# A helical minibinder against a KfrA N-terminal domain protein

The starting design was a 66-residue minibinder with three helices, the first and third of which lay against the target, a KfrA N-terminal DNA-binding domain-containing protein from Rhodanobacter lindaniclasticus.

Starting design: SSEERLLHKTMRIFQKIADAKSRGDTEEIKELAEEMIRLAKESGDDPEMVRAIEKLGNIILEAANQ

Target sequence: MCREVRVMSRHIHGFNESKGYCSETCPDVDSAFSDAWEEIKDMVAPRCEDEAERAIDMLCEKVKKVGTEKLREALCSAISDKMEAEGERDDLKRQVSDLESEIASLKDELSLAESA

This is the structural model for those sequences.
């Protein structure tokens, strides 16, 4: 039974299940390469695109043949690392925004003092 | 198995490349692509998989050098 939040963001739930993972909220290990490829492919030269896709297809076939907990564990670890980094980034963005507001306030005070 | 290890390492690198691309970090993309190529060259088990990984690494490295 999956107990994780059903939102657009991804989550990790390999540690708390009696039957494994919820397929709706966890990415399929079979699609791990193609999911990452979808994010990368627009940087690849058009003449290389077919060649790259054939290589991706080959790797996807190997994943289906292997289909191991180690591959799933590695993917879940990567997702967890990404979410943690995004949280740290968001925290830093908030700190920057707060400092920018303080700077704007100080500039206003300085401007008032100069016009006096 | 060694095949599982190669797939695991390659998958991690690929995800890191996608993250680096989203940040616009071209130098990290180059480093990761080179690491993927080195990983493929050092593996000795599945020539089809090794060739696919090496090819992807070279294509991505070429794209990052554009």
């Amino acid at each position: 039974m999956c107990r994780e939040v059903r939102v657009m963001s991804r989550h990790i739930h390999g540690f708390n299940e009696s039957k494994g993972y919820c397929s709706e909220t966890c990415p399929d290990v079979d699609s791990a390469f193609s999911d990452a490829w979808e994010e990368i492919k627009d940087m690849v030269a058009p003449r290389c695109e077919d060649e790259a896709e054939r290589a991706i297809d080959m790797l996807c076939e190997k994943v289906k043949k292997v289909g191991t907990e180690k591959l799933r564990e590695a993917l879940c670890s990567a997702i967890s690392d990404k979410m943690e980094a995004e949280g740290e980034r968001d925290d830093l963005k908030r700190q920057v925004s707060d400092l920018e507001s303080e700077i704007a306030s100080l500039k206003d005070e300085l401007s008032l003092a100069e016009s006096a | 198995s060694s095949e599982e290890r190669l797939l695991h390492k390659t998958m991690r690198i690929f995800q890191k490349i996608a993250d680096a691309k989203s940040r616009g970090d071209t130098e990290e993309i180059k480093e990761l692509a080179e690491e993927m190529i080195r990983l493929a060259k050092e593996s000795g088990d599945d020539p089809e998989m090794v060739r696919a990984i090496e090819k992807l690494g070279n294509i991505i490295l070429e794209a990052a050098n554009q």

On binder helix 1, Leu7, Met11 and Phe14 covered a hydrophobic patch around target Phe33 and Val63, while Lys21 paired with target Asp42. Helix 2 touched target Met43 through Ile29. Helix 3 laid Ala52, Ile53, Leu56 and Ile59 along the target helix running from Cys48 to Leu59 and beyond.

All structures and outcomes here were computed, and no affinity was measured. Each mutant was compared with the parent sequence, the best design up to that point. Substitutions are always in the binder, and target residues are labelled as such.

## Helix 1 and the facing side of helix 3

Alanine in place of Met11, with glutamate in place of Asp19, was predicted to be tolerated, and the parent sequence stayed. Ala11 kept target Phe33 and exchanged target Val63 for Val29, while Glu19 found no lasting partner. The methionine was apparently contributing little for its size.

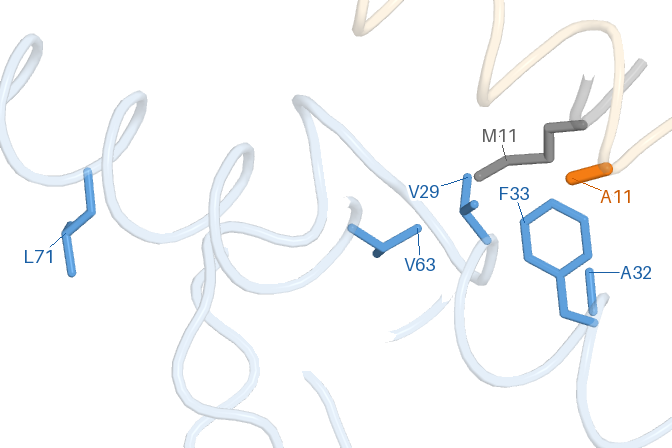
Alanine in place of Met11 near target Val29, Phe33 and Val63, with the old side chain gray, the new one orange and target residues blue. Each close-up shows one of several predicted models, with close polar atoms joined by dashes; the text goes by what most predictions agree on, which may be fewer bonds.

With glutamine in place of Glu48 and alanine in place of Leu56, the modelled interface deteriorated sharply. Gln48 still lay on target Met58 but lost the salt bridge to target Lys62. Leucine had covered target Ala52, Ala55 and Ile56, whereas alanine only grazed target Ala55. Either loss could have been responsible.

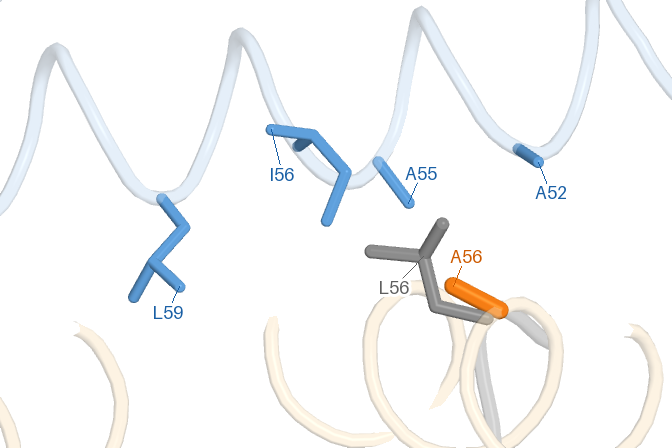
Alanine in place of Leu56, facing target Ala52, Ala55 and Ile56.

Lysine in place of Arg12 and leucine in place of Ile60 left the prediction about level and were not kept. Lys12 gave up the arginine's contact with target Ala78, while Leu60 reached target Ile40 where isoleucine had only brushed target Met43. These changes may have been minor or may have cancelled.

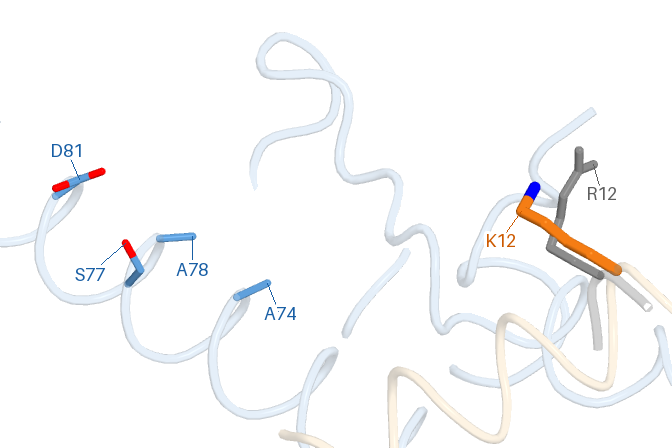
Lysine in place of Arg12, near target Ala78 and Asp81.

Methionine in place of Leu7, together with valine in place of Ile53, was predicted to destabilize the complex. Met7 traded target Leu71 for Phe33, and valine, one carbon shorter than isoleucine, scarcely reached target Leu59. Both substitutions preserved hydrophobicity, which suggests that shape also mattered.

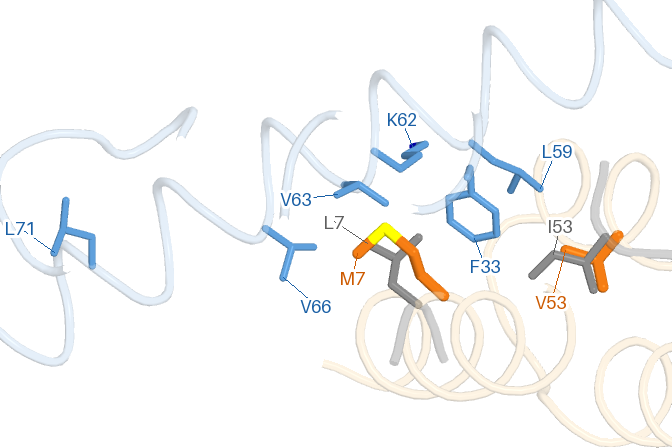
Methionine in place of Leu7 and valine in place of Ile53, with target Phe33, Leu59 and Leu71.

The modelled interface also deteriorated with methionine in place of Ile29 and glutamine in place of Leu56. Met29 retained target Met43. Gln56 kept the leucine's neighbours and hydrogen-bonded to the backbone of target Ala52, but that bond may not have repaid the cost of burying a polar amide.

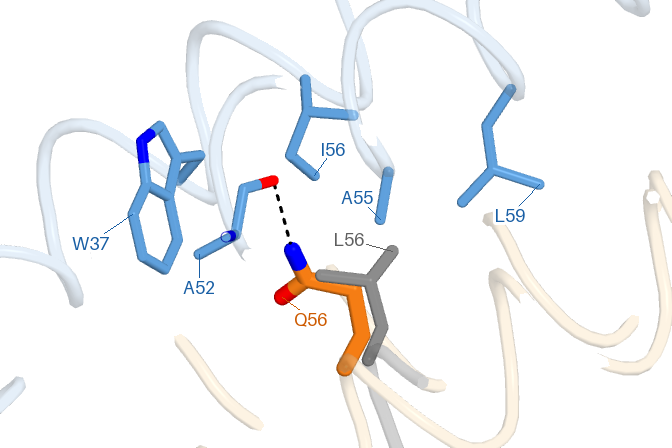
Glutamine in place of Leu56, among target Ala52, Ala55 and Ile56.

## Along the target helix from Phe33 to Met43

Phenylalanine in place of Ile29 and leucine in place of Ile53 were predicted to be severely damaging. The isoleucines had rested on target Met43 and Leu59, respectively. The mutant could not be placed reliably on the target, so crowding by the ring or by leucine's different branching remained conjecture.

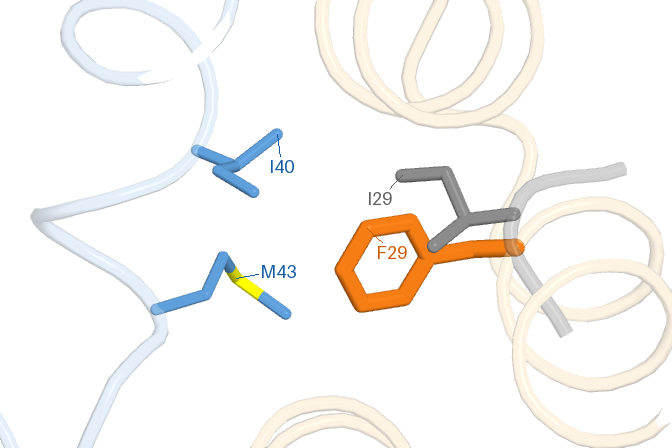
Phenylalanine in place of Ile29, with target Ile40 and Met43.

A mutant with isoleucine in place of Lys21 and leucine in place of Ala52 was predicted to destabilize the complex greatly. Lys21 had bonded to the backbone of target Glu39 and paired with target Asp42, and the small Ala52 had fitted against target Ala55 and Leu59. No dependable arrangement emerged to distinguish lost polar contacts from excess bulk.

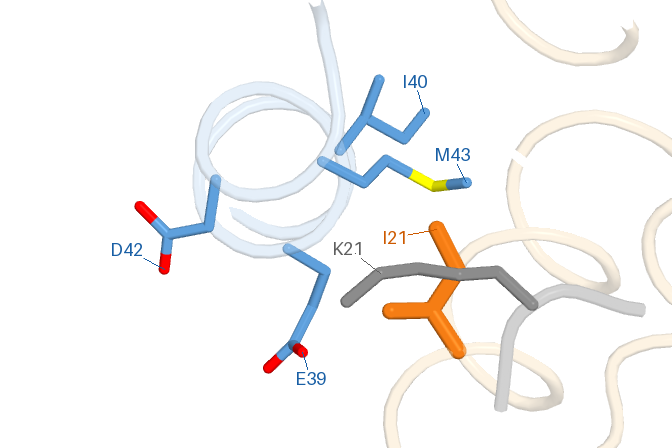
Isoleucine in place of Lys21, with target Glu39, Asp42 and Met43.

Methionine in place of Phe14 and aspartate in place of Lys16 were predicted to stabilize the complex, and this mutant became the parent sequence. The ring had touched target Phe33, Ala36, Trp37, Ile40 and Ile56, of which methionine kept Phe33 and Ala36. Asp16 came just within reach of target Lys82, where lysine had had no steady partner. A flexible side chain at 14 or a complementary charge at 16 might have helped, but the contacts did not readily explain the gain.

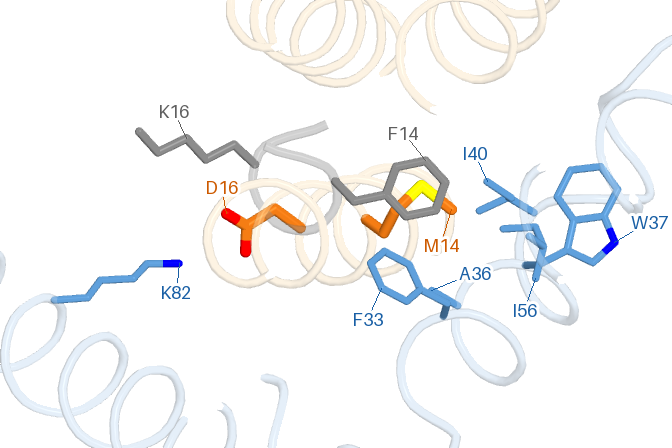
Methionine in place of Phe14 and aspartate in place of Lys16, with target Phe33, Ala36, Trp37 and Lys82.

## The length of helix 1

Isoleucine in place of Leu7 and arginine in place of Gln15 were predicted to be tolerated, without displacing the parent sequence. Ile7 held target Phe33, Lys62 and Val66 but lost target Val63. Arg15 left the glutamine's site on target Leu75 and merely skimmed target Ala36. Neither lost contact seemed essential in this background.

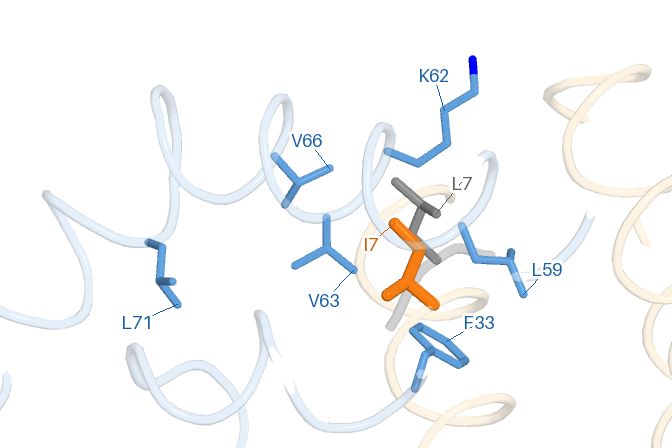
Isoleucine in place of Leu7, near target Phe33, Lys62, Val63 and Val66.

The prediction hardly moved with leucine in place of His8 and tyrosine in place of Lys21, and neither was adopted. Leu8 added target Leu75 to the existing contact with target Ala74. Tyr21 lost the lysine's hydrogen bond and salt bridge but still covered target Glu39, Ile40 and Met43, so packing may have made up for them.

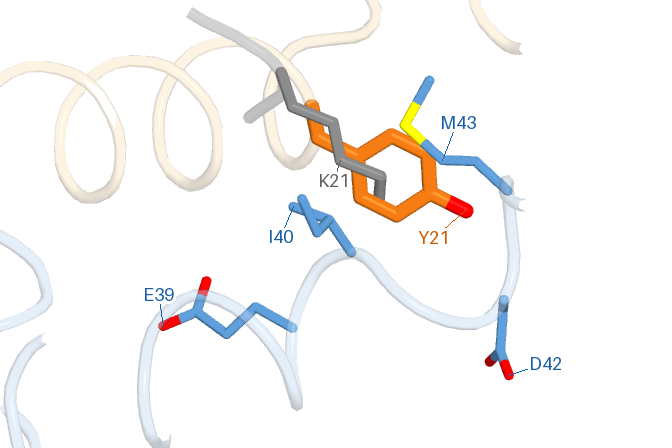
Tyrosine in place of Lys21, beside target Glu39, Ile40, Asp42 and Met43.

Threonine in place of His8, with isoleucine in place of Met49, was likewise predicted to be neutral and was set aside. Thr8 touched target Leu71 and Leu75 as well as Ala74, and Ile49 stayed on target Lys62. The wider contact at position 8 brought no evident benefit.

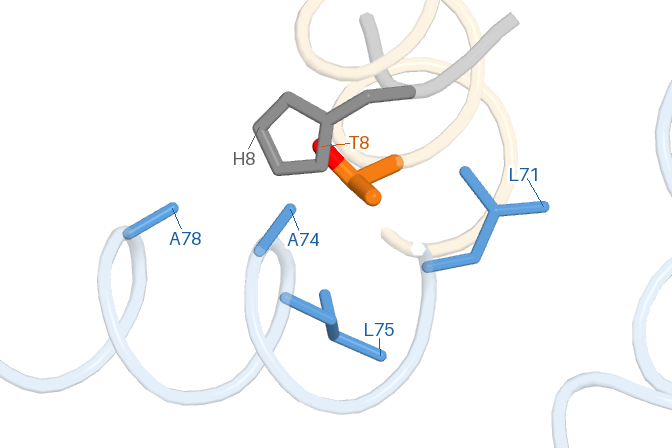
Threonine in place of His8, near target Leu71, Ala74 and Leu75.

## The middle of helix 3

Threonine in place of Asp19 and aspartate in place of Leu56 were predicted to be highly damaging. Asp19 had lacked a steady partner, whereas Leu56 had sat on target Ala52 and Ile56. The mutant's placement was uncertain, but a charge in that nonpolar site was a plausible cause, consistent with the alanine and glutamine mutants there.

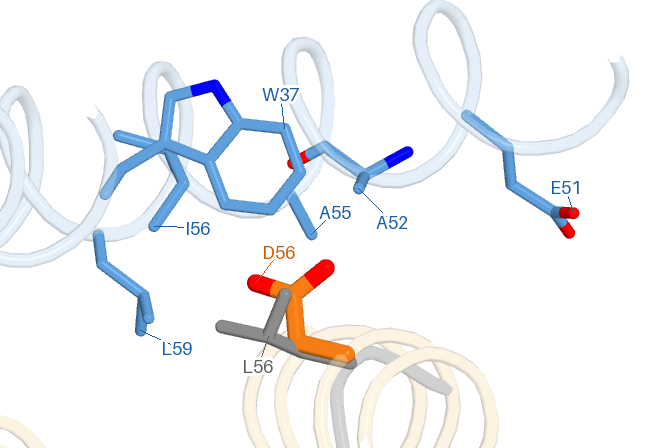
Aspartate in place of Leu56, laid onto the earlier design's pose, with target Ala52, Ala55 and Ile56.

With tyrosine in place of Leu7 and proline in place of Ala52, the modelled interface deteriorated badly. Tyr7 exchanged target Phe33 for Leu59. Pro52 kept target Ala55 and Met58 and added target Leu59, while Glu48 slipped off target Met58. Proline lacks the backbone amide hydrogen that a helix uses, so strain was possible, as was a poor fit for tyrosine.

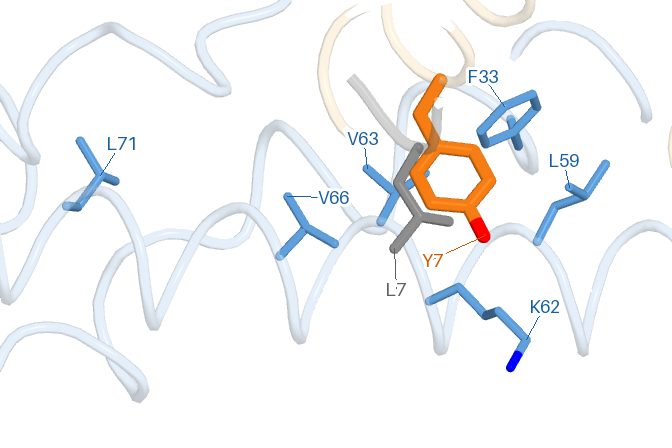
Tyrosine in place of Leu7, among target Phe33, Leu59, Lys62 and Val66.

## Between target Phe33 and the Leu71 to Lys82 helix

With phenylalanine in place of Met11 and leucine in place of Ile29, the modelled interface improved, and both entered the parent sequence. Methionine had touched target Val29, Ala32 and Phe33. The ring let go of the first and reached across to target Leu75, Ala78 and Ile79. Leu29 stayed on target Met43, and Glu4 moved from target Val66 to hydrogen-bond with the side chain and backbone of target Thr68. Bridging two target helices was a likely benefit, though the substitutions were not tested singly.

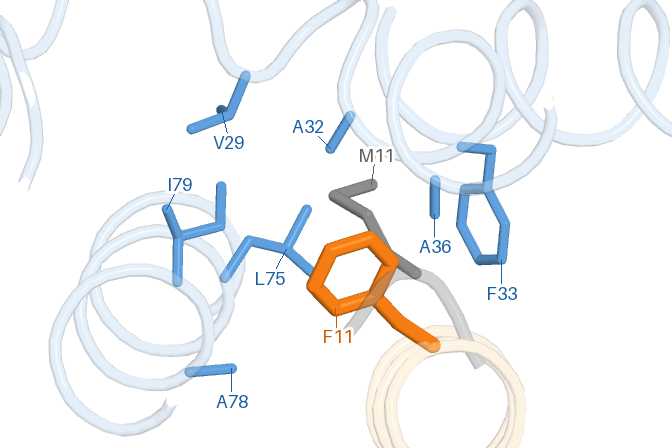
Phenylalanine in place of Met11, with target Phe33, Leu75, Ala78 and Ile79.

Tyrosine in place of Phe11 and aspartate in place of Glu48 were predicted to destabilize the complex strongly. Tyr11 kept target Ala32 and Phe33 but lost target Leu75, Ala78 and Ile79, and Glu4 parted from target Thr68. Asp48 still touched target Met58. The added hydroxyl may have been unwelcome among nonpolar side chains.

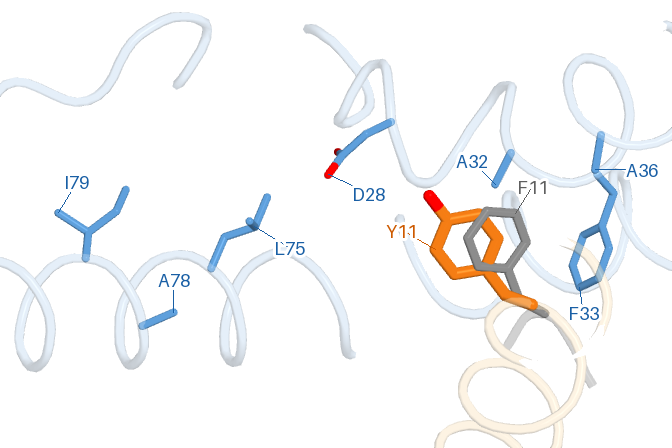
Tyrosine in place of Phe11, with target Ala32, Phe33, Leu75 and Ile79.

Isoleucine in place of Met14 and leucine in place of Gln15 were predicted to be very damaging. In this parent sequence, Met14 reached target Phe33, Ala36, Trp37, Ile40 and Ile56, but the branched isoleucine made only glancing contacts. Gln15 had lain against target Ala78 and Lys82, hydrogen-bonding to the former's backbone. Leucine, whose side chain cannot make that bond, lay on target Ala32 instead. Glu4 again lost target Thr68.

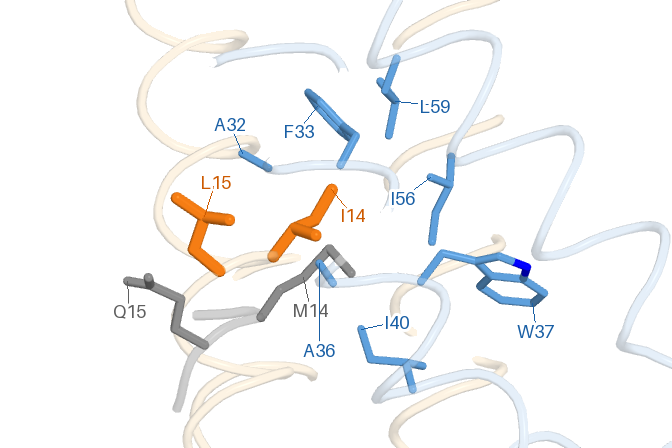
Isoleucine in place of Met14 and leucine in place of Gln15, with target Ala32, Phe33, Ala36 and Ile40.

The modelled interface deteriorated with leucine in place of His8 and methionine in place of Phe11. Leu8 spread over target Leu71, Ala74 and Leu75, but Met11 withdrew to target Val29, Ala32, Phe33 and Val63, and the bonds to target Thr68 disappeared. Since Leu8 had been tolerated earlier and Leu29 remained, this pointed to the value of Phe11.

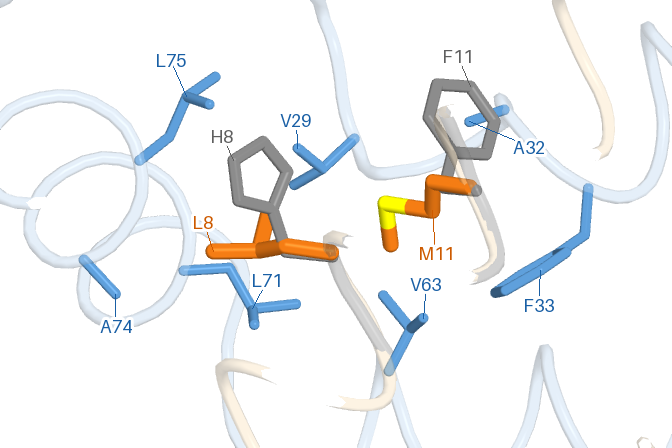
Methionine in place of Phe11 and leucine in place of His8, with the old binder laid onto the new pose near target Phe33, Ala74 and Leu75.

Phenylalanine in place of Asp19, with serine in place of Glu48, was predicted to destabilize the complex severely. Phe19 found target Lys82 and Glu86, where aspartate had made no lasting contact, and Ser48 kept target Met58. Glu4 shifted from target Thr68 back to Val66, so the binder may have settled differently, although the local contacts did not explain so large a loss.

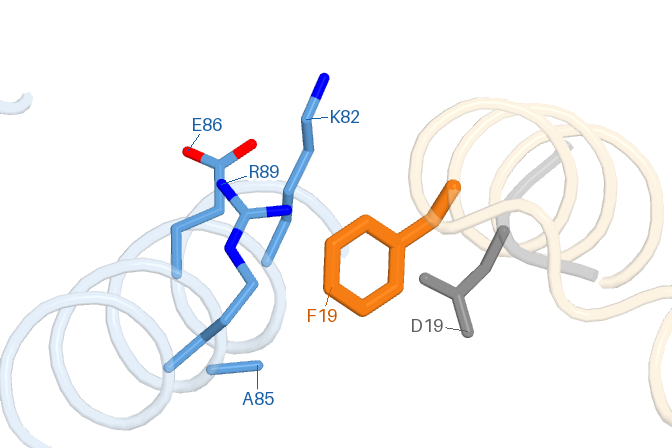
Phenylalanine in place of Asp19, near target Lys82 and Glu86.

Threonine in place of His8 and isoleucine in place of Gln15 made the modelled interface deteriorate steeply. Thr8 only brushed target Ala74 and its neighbours. Ile15 touched target Met8, Leu75 and Ala78 but lacked the glutamine's hydrogen bond, and Glu4 left target Thr68. Because Thr8 and Arg15 had each been tolerated earlier, Gln15 may have become important only once it bonded to target Ala78.

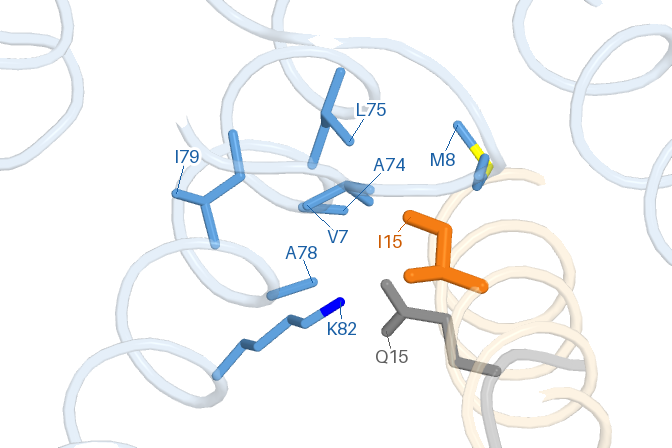
Isoleucine in place of Gln15, with target Met8, Leu75, Ala78 and Lys82.

## The whole interface

The best design carried methionine in place of Phe14, aspartate in place of Lys16, phenylalanine in place of Met11 and leucine in place of Ile29. Together they were predicted to be highly advantageous relative to the start, and the interface was modelled with confidence.

Final design: SSEERLLHKTFRIMQDIADAKSRGDTEELKELAEEMIRLAKESGDDPEMVRAIEKLGNIILEAANQ

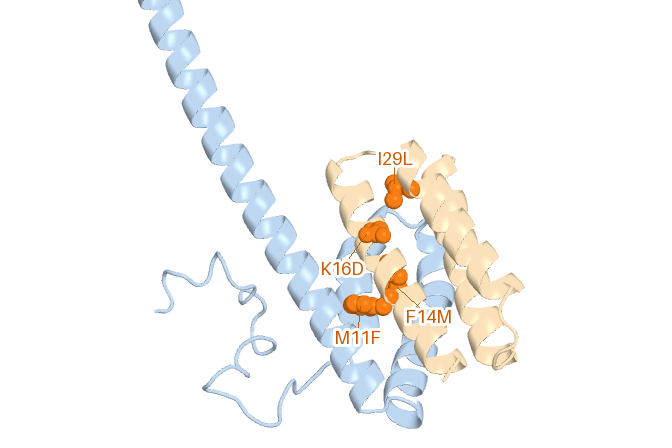
The final complex, with the target pale blue, the binder pale orange and side chains that differ from the start as orange spheres.

The predictions favored a hydrophobic stripe on helix 1: leucine or isoleucine at 7, phenylalanine at 11 to span target Phe33 and Leu75, and flexible methionine at 14. Around it they favored hydrogen bonds from Glu4 to target Thr68 and from Gln15 to target Ala78, although Glu4 itself was never varied. Elsewhere, the preferred designs had an aliphatic residue at 29, glutamate at 48, a small alanine at 52, isoleucine at 53 and leucine at 56. Positions 8, 12 and 21 accepted some variation.

Because substitutions came in pairs, blame for any one is an inference. With that caution, the predictions disfavored small, polar or charged residues at 56, leucine or proline at 52, a ring at 29, tyrosine at 7 or 11, isoleucine at 14, and nonpolar replacements for a hydrogen-bonded Gln15.